Target, the Holliday junction resolvase RusA from Agromyces: MSDRWEPIVTFIVPGRPKPKGRPRFTKRGHAYTPQSTRDAEKQVVDLFELAAPLWEPTLEDVRLTLDVCFQHGRVADLDNVAKLISDALNGWAWVDDRQIRKLEVNGFENAGDRAGVVVSFAIYKGES

Starting binder, a nanobody of 116 residues: EVKLVESGGGLVQPGGSLRLSCAASGSISDFYVVGWYRQTPGKQRDLVADILISGTTLYGDSVKGRFTISRDNTKNTVYLQMNSLKPEDTAVYYCYGIGPGNEIYWGQGTQVTVSS

Co-folded model of the target and the binder:
Amino acid sequence: MSDRWEPIVTFIVPGRPKPKGRPRFTKRGHAYTPQSTRDAEKQVVDLFELAAPLWEPTLEDVRLTLDVCFQHGRVADLDNVAKLISDALNGWAWVDDRQIRKLEVNGFENAGDRAGVVVSFAIYKGES
Amino acid sequence: EVKLVESGGGLVQPGGSLRLSCAASGSISDFYVVGWYRQTPGKQRDLVADILISGTTLYGDSVKGRFTISRDNTKNTVYLQMNSLKPEDTAVYYCYGIGPGNEIYWGQGTQVTVSS
């Protein structure tokens, strides 16, 4: 018996993979998200919307598969890259991050002009 | 300009097998995703299978366990092995690839007909 997954969309976030930035704090101690992280998350949402127009956030369990391709050097920060993608798509692709039942993240070094993140999103269809 | 050329379609009996090939005129390793869609008349195209740059394979629900996608970078070709074919697999099968700017390249399609 194996789980069945319906693929919904695959798209590419081009350029150097960007990790989720650490929260920053105001002088009064309030946490905020850095502008660079907000910009990167907006890019992910914009690319998702182009790839899956009219998609409404699903309540189904989700499989998210990421191929993280670095231009040169060693693979780094895979978990934080995945966090940026999942945080960006939360509320757009699915309702709540707890729906992510399966997460696969693969790193590639020395991708050259192919630096980027391949994002593949699927929903759970039950056991076969 | 990269061109994708499918081959291997045809008429086959239920339970039979076919192997589709997709040859690229440029380097297939330039694509982040290569795969197959199929379309029956009057319906939206369905994802059949993807192979990602990592080698990860993703399959449509209706074909998982029966179809296998593979890639041979030395021959610049992607394959779709289709086993245990059913009449509902009858469709035009399109090879496709996704490049760095989310450009989608399509082949012209090859007809697969499963009929007794």

The site is mostly β-strand. The target's I12 and V118 offer hydrophobic surface beside the loop residues R114 and A115, while D67 and N106 offer polar partners near F108. The nanobody reaches these with its three CDRs, and its framework meets the target's R4 and P7. Numbering is sequential along each chain, with no antibody scheme.

All structures and all judgments of better or worse binding come from computation, not measurement. Each mutant alters the nanobody and is compared with the baseline, the best design up to that point.

## Mutant 1

With Y32->L in CDR1 and S54->G in CDR2, predicted affinity falls sharply. Y32 lies against the target's I12, R114 and V118 and hydrogen-bonds to the backbone of R114 and A115, while S54 bonds to target D67. The mutant cannot be placed reliably, and either loss could be responsible.

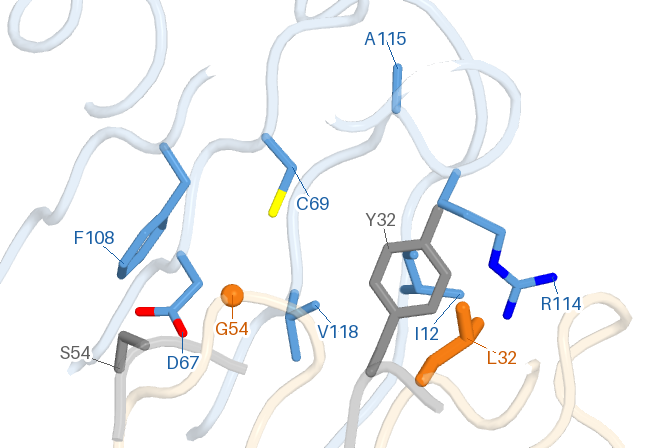
Y32->L and S54->G near target I12, D67 and R114, with old side chains gray, new ones orange and target residues blue. Throughout, dashed lines are the polar contacts of just the one model drawn; some don't hold up in repeat predictions, and the text doesn't count them.

## Mutant 2

V33->L in CDR1 with I53->G in CDR2 ranks far worse. V33 only grazes the target, but I53 rests against its D67, F108 and R114. Glycine removes that side chain and may loosen the loop, a plausible reason why no dependable complex emerges.

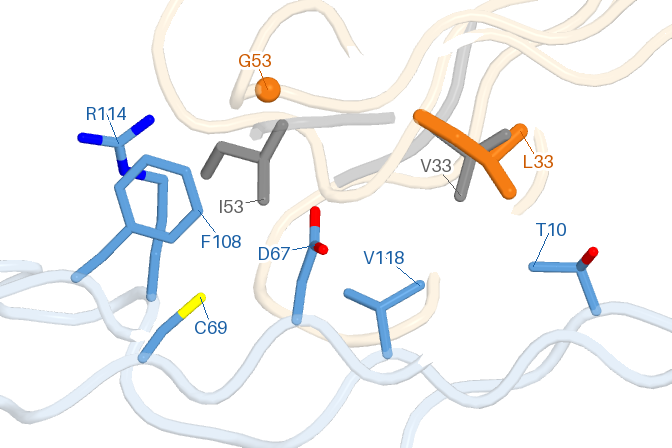
V33->L and I53->G, laid onto the baseline pose, near target T10, F108 and V118.

## Mutant 3

Y32->F plus I53->Q is computed to be strongly unfavorable. Position 32 keeps its ring but loses the hydroxyl, and a polar amide replaces the hydrocarbon next to target F108. The binding mode becomes uncertain, leaving the two effects unresolved.

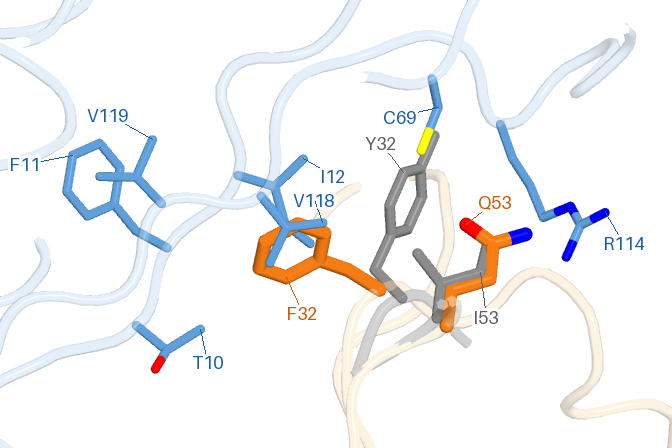
Y32->F and I53->Q, laid onto the baseline pose, near target I12, R114 and V118.

## Mutant 4

Y32->E and I53->Y come out far behind in the prediction, without a trustworthy pose. Glutamate would bring charge to the target's hydrophobic I12 and V118, which is usually costly, and tyrosine may be too bulky at 53.

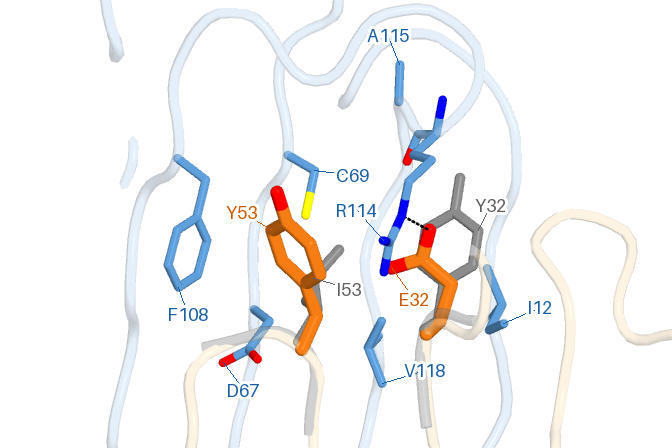
Y32->E and I53->Y near target I12, F108 and V118.

## Mutant 5

I98->T and G101->Y, both in CDR3, are expected to enhance affinity. Threonine keeps isoleucine's contact with target I12. G101 has no consistent partner, whereas Y101 lies against target P14. Aromatic rings pair well with proline, so this is the likelier source of the gain. Both mutations enter the baseline.

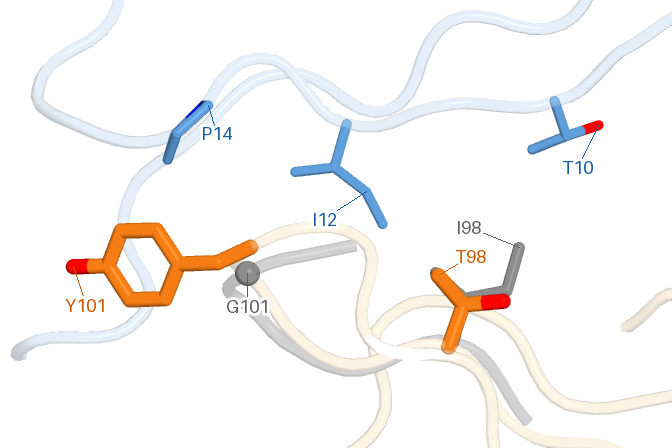
I98->T and G101->Y near target T10, I12 and P14.

## Mutant 6

Combining Y32->I with T56->D in CDR2 is expected to reduce affinity greatly, and the model finds no convincing pose. Isoleucine lacks the flat ring of Y32. T56 hydrogen-bonds to the target's D67 and N106, and an aspartate there could be repelled by D67.

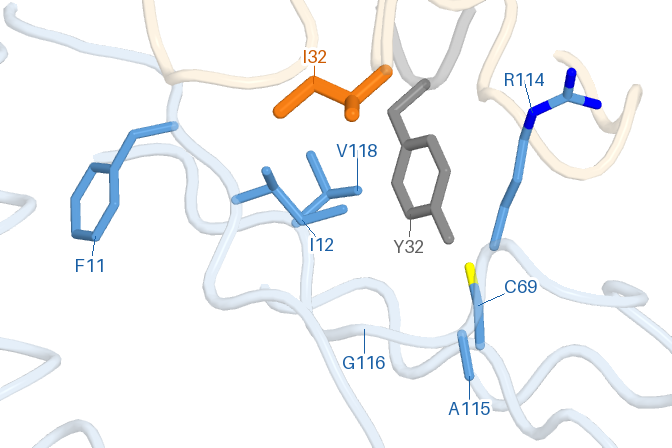
Y32->I near target I12, R114 and V118.

## Mutant 7

The CDR2 pair L52->A and Y59->W ranks worse. L52 covers the target's D67 and V118, but alanine only brushes D67. Tryptophan, like the tyrosine it replaces, hardly reaches target P7. Binder T56 gains packing against D67, apparently too little to make up for the leucine.

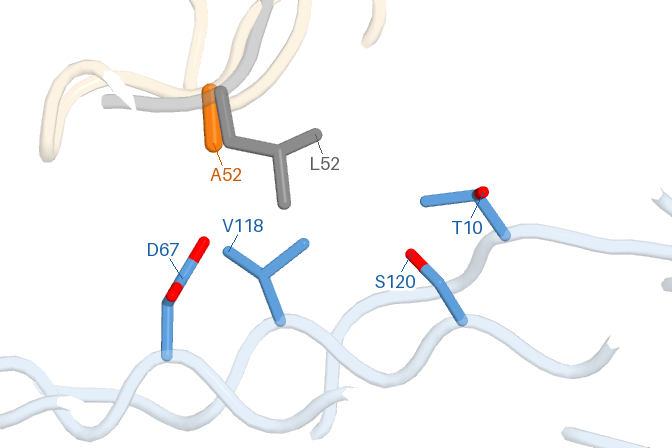
L52->A near target D67 and V118.

## Mutant 8

With I28->L and Y32->F in CDR1, predicted affinity rises sharply. F32 gives up the hydrogen bonds to the target backbone, yet keeps I12, R114 and V118 and adds packing with C69, A115 and G116. Binder P100 also comes to rest against target R114.

Position 28 has no lasting contact in either form, so the gain probably comes from a ring that fits this largely nonpolar patch better without a hydroxyl, though L28 could help indirectly. This also makes I53->Q the likelier problem in mutant 3. Both mutations are carried forward.

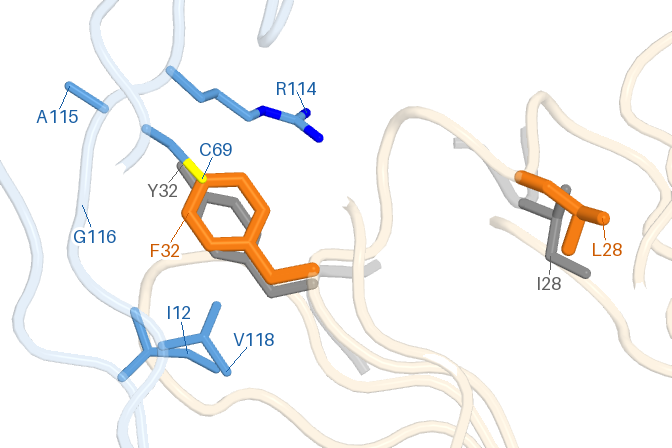
Y32->F and I28->L near target I12, C69, G116 and V118.

## Mutant 9

Reverting F32->Y while introducing N102->F in CDR3 is computed to be highly unfavorable. N102 rests against target I12 and hydrogen-bonds to its backbone, which a phenylalanine side chain cannot do. The reversion probably costs something, but earlier designs dock with Y32, so the now unreliable pose points toward N102->F.

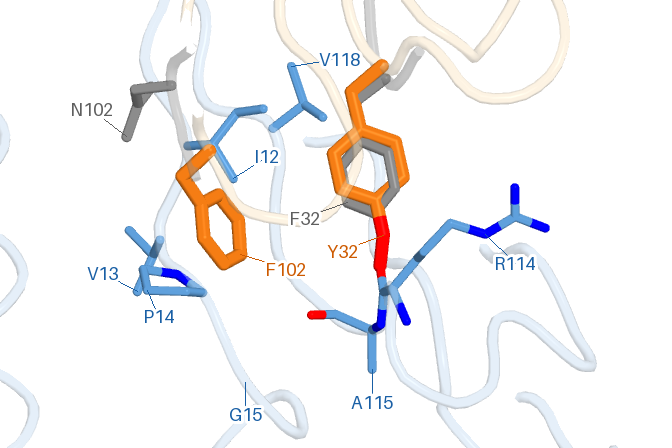
F32->Y and N102->F near target I12, P14 and R114.

## Mutant 10

S54->G with P100->I in CDR3 comes out ahead in the prediction. Glycine loses serine's side-chain interactions with target D67 but keeps the backbone hydrogen bond. Position 100 moves its contact from target R114 to P14, joining binder Y101 on that nonpolar ring. The gain cannot be assigned to either alone, but tolerance of G54 here suggests that Y32->L was the trouble in mutant 1. The baseline takes both.

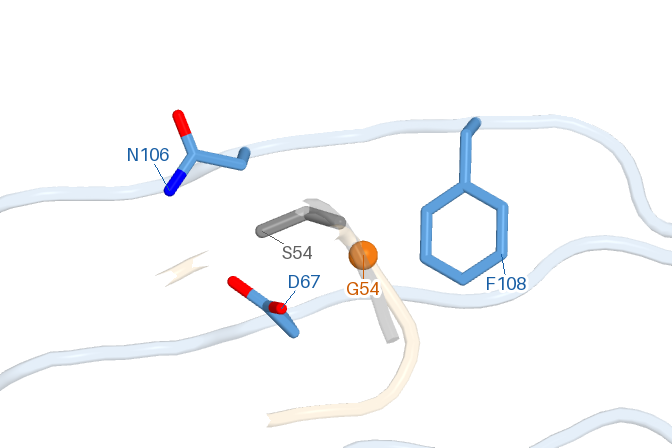
S54->G near target D67, N106 and F108.

## Mutant 11

F32->M together with N102->W ranks far worse and leaves the pose in doubt. Flexible methionine may fill the patch between target I12 and V118 less well than a rigid ring. Tryptophan again puts aromatic bulk where the small N102 bonds to the target backbone.

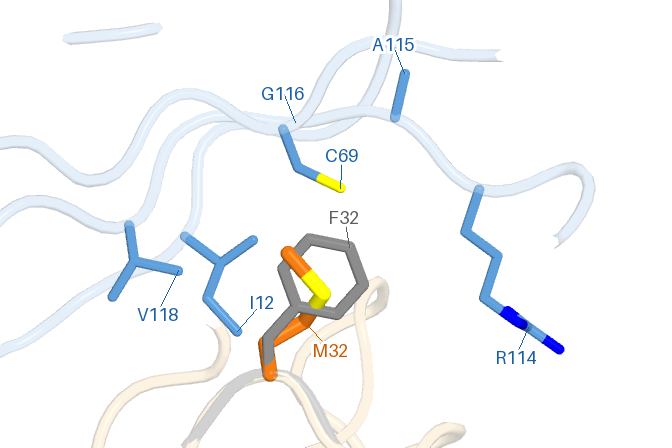
F32->M near target I12, C69 and V118.

## Mutant 12

Predicted affinity falls with L52->Q and I100->V. Glutamine keeps target V118 and gains a hydrogen bond to S120, but loses contact with D67. Valine still meets target P14, with less hydrocarbon to offer. Elsewhere, binder D30 and D61 lose their backbone hydrogen bonds to target R114 and E6. The new polar bond does not appear to repay these changes.

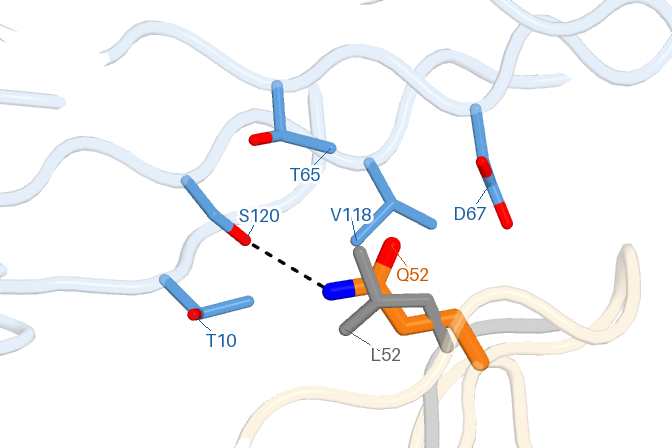
L52->Q near target D67, V118 and S120.

## Mutant 13

L52->A, now paired with G99->A in CDR3, is computed to be unfavorable. This time alanine retains both target D67 and V118, and position 99 still only skims I12. Binder V33 gains contact with V118, but binder D30, G54 and D61 lose their backbone hydrogen bonds to the target. Leucine may help seat the whole nanobody, although A99 could also disturb it.

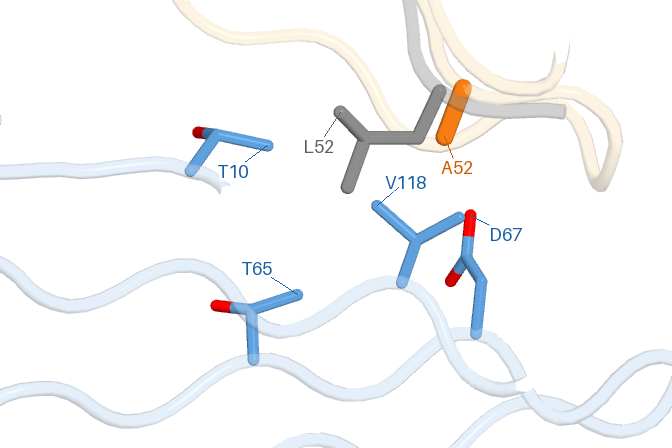
L52->A near target T65, D67 and V118.

## Mutant 14

D50->Q and G55->N in CDR2 leave predicted affinity about unchanged. Aspartate scarcely reaches target T10, whereas the longer glutamine lies against it and forms a hydrogen bond. Position 55 remains at the fringe of target D67. The added contact brings no net benefit, perhaps because it displaces bonds to water. Neither mutation is kept.

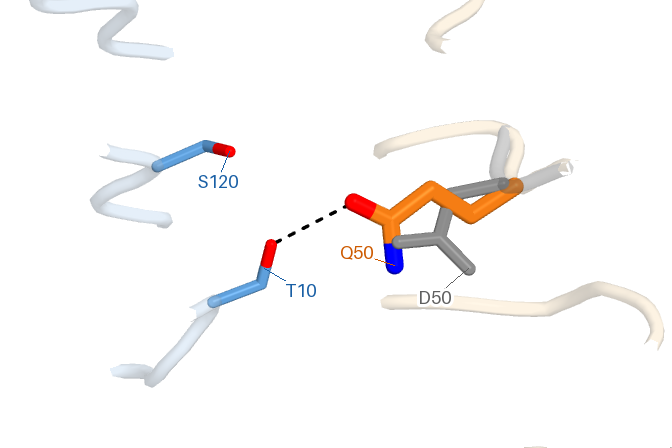
D50->Q near target T10 and S120.

## Mutant 15

D30->F in CDR1 with T56->N is computed to be roughly neutral. F30 loses the salt bridge to target R114 but keeps the backbone hydrogen bond. N56 preserves the bonds to target D67 and N106 and adds packing with T65 and D67. Binder D61 draws away from target E6, losing both a hydrogen bond and a close approach of like charges. These effects may be small or may cancel, and the baseline stands.

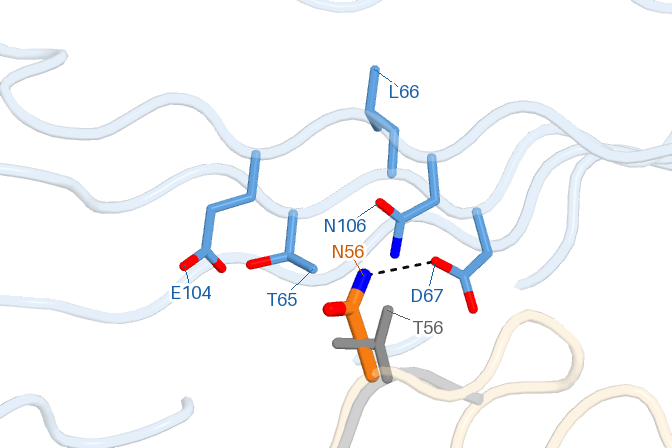
T56->N near target T65, D67 and N106.

## Mutant 16

G55->F and Y59->S in CDR2 are expected to reduce affinity greatly. The original residues make only glancing contact, G55 with target D67 and Y59 with W5 and P7, and neither replacement engages the target. Binder D61 also loses its salt bridge to target R4 and its bond to E6. Direct contacts hardly explain so large a drop, and a change in CDR2 shape may contribute.

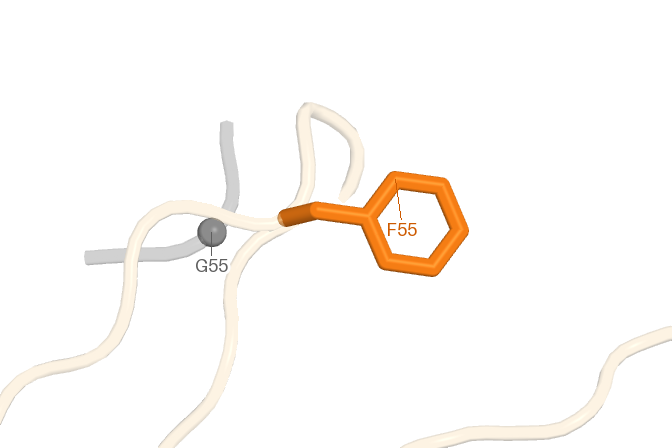
G55->F, with no target residue close enough to be drawn.

## Mutant 17

I53->N with T98->W comes out far behind in the prediction, with no credible placement. Asparagine puts a polar group against target F108, and tryptophan may crowd target I12, where the smaller isoleucine and threonine both fit.

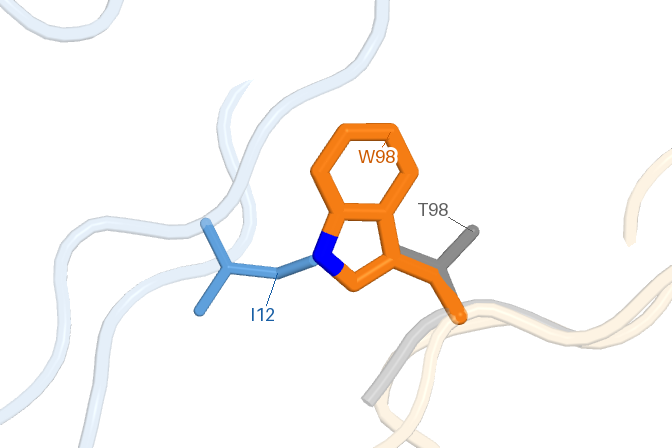
T98->W, laid onto the baseline pose, near target I12.

## The final design

The best design is mutant 10, which carries I28->L, Y32->F, S54->G, I98->T, P100->I and G101->Y. It ranks far better than the start, and its interface is predicted with confidence.

Final sequence: EVKLVESGGGLVQPGGSLRLSCAASGSLSDFFVVGWYRQTPGKQRDLVADILIGGTTLYGDSVKGRFTISRDNTKNTVYLQMNSLKPEDTAVYYCYGTGIYNEIYWGQGTQVTVSS

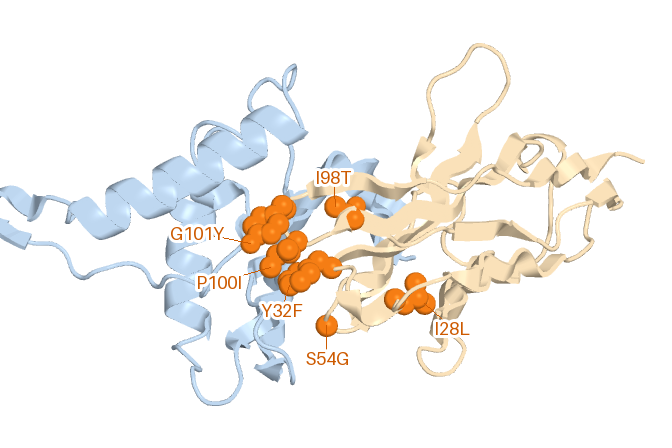
The final complex, with the target pale blue, the binder pale orange and side chains that differ from the start as orange spheres.

## What the target wants

Every mutant pairs two mutations, so single-position preferences are inferences. The predictions favor phenylalanine at binder position 32, against the target's I12, C69, A115, G116 and V118. In CDR3 they favor isoleucine at 100 and tyrosine at 101 over target P14, a compact residue at 98, and asparagine at 102 to bond with the backbone of I12.

In CDR2 they favor leucine at 52 against target V118 and isoleucine at 53 against F108. Target D67 is served by the backbone of binder 54 and by a neutral hydrogen-bonding side chain at 56, threonine or asparagine, which also reaches N106. The salt bridge from binder D61 to target R4 looks worth keeping, while that from D30 to R114 appears negotiable.

The predictions weigh against nonaromatic residues at 32, smaller or polar ones at 52, replacing I53, an acid at 56, large aromatics at 98 or 102, and combining bulk at 55 with a small residue at 59. Overall, they reward well-fitted nonpolar contact more than extra hydrogen bonds.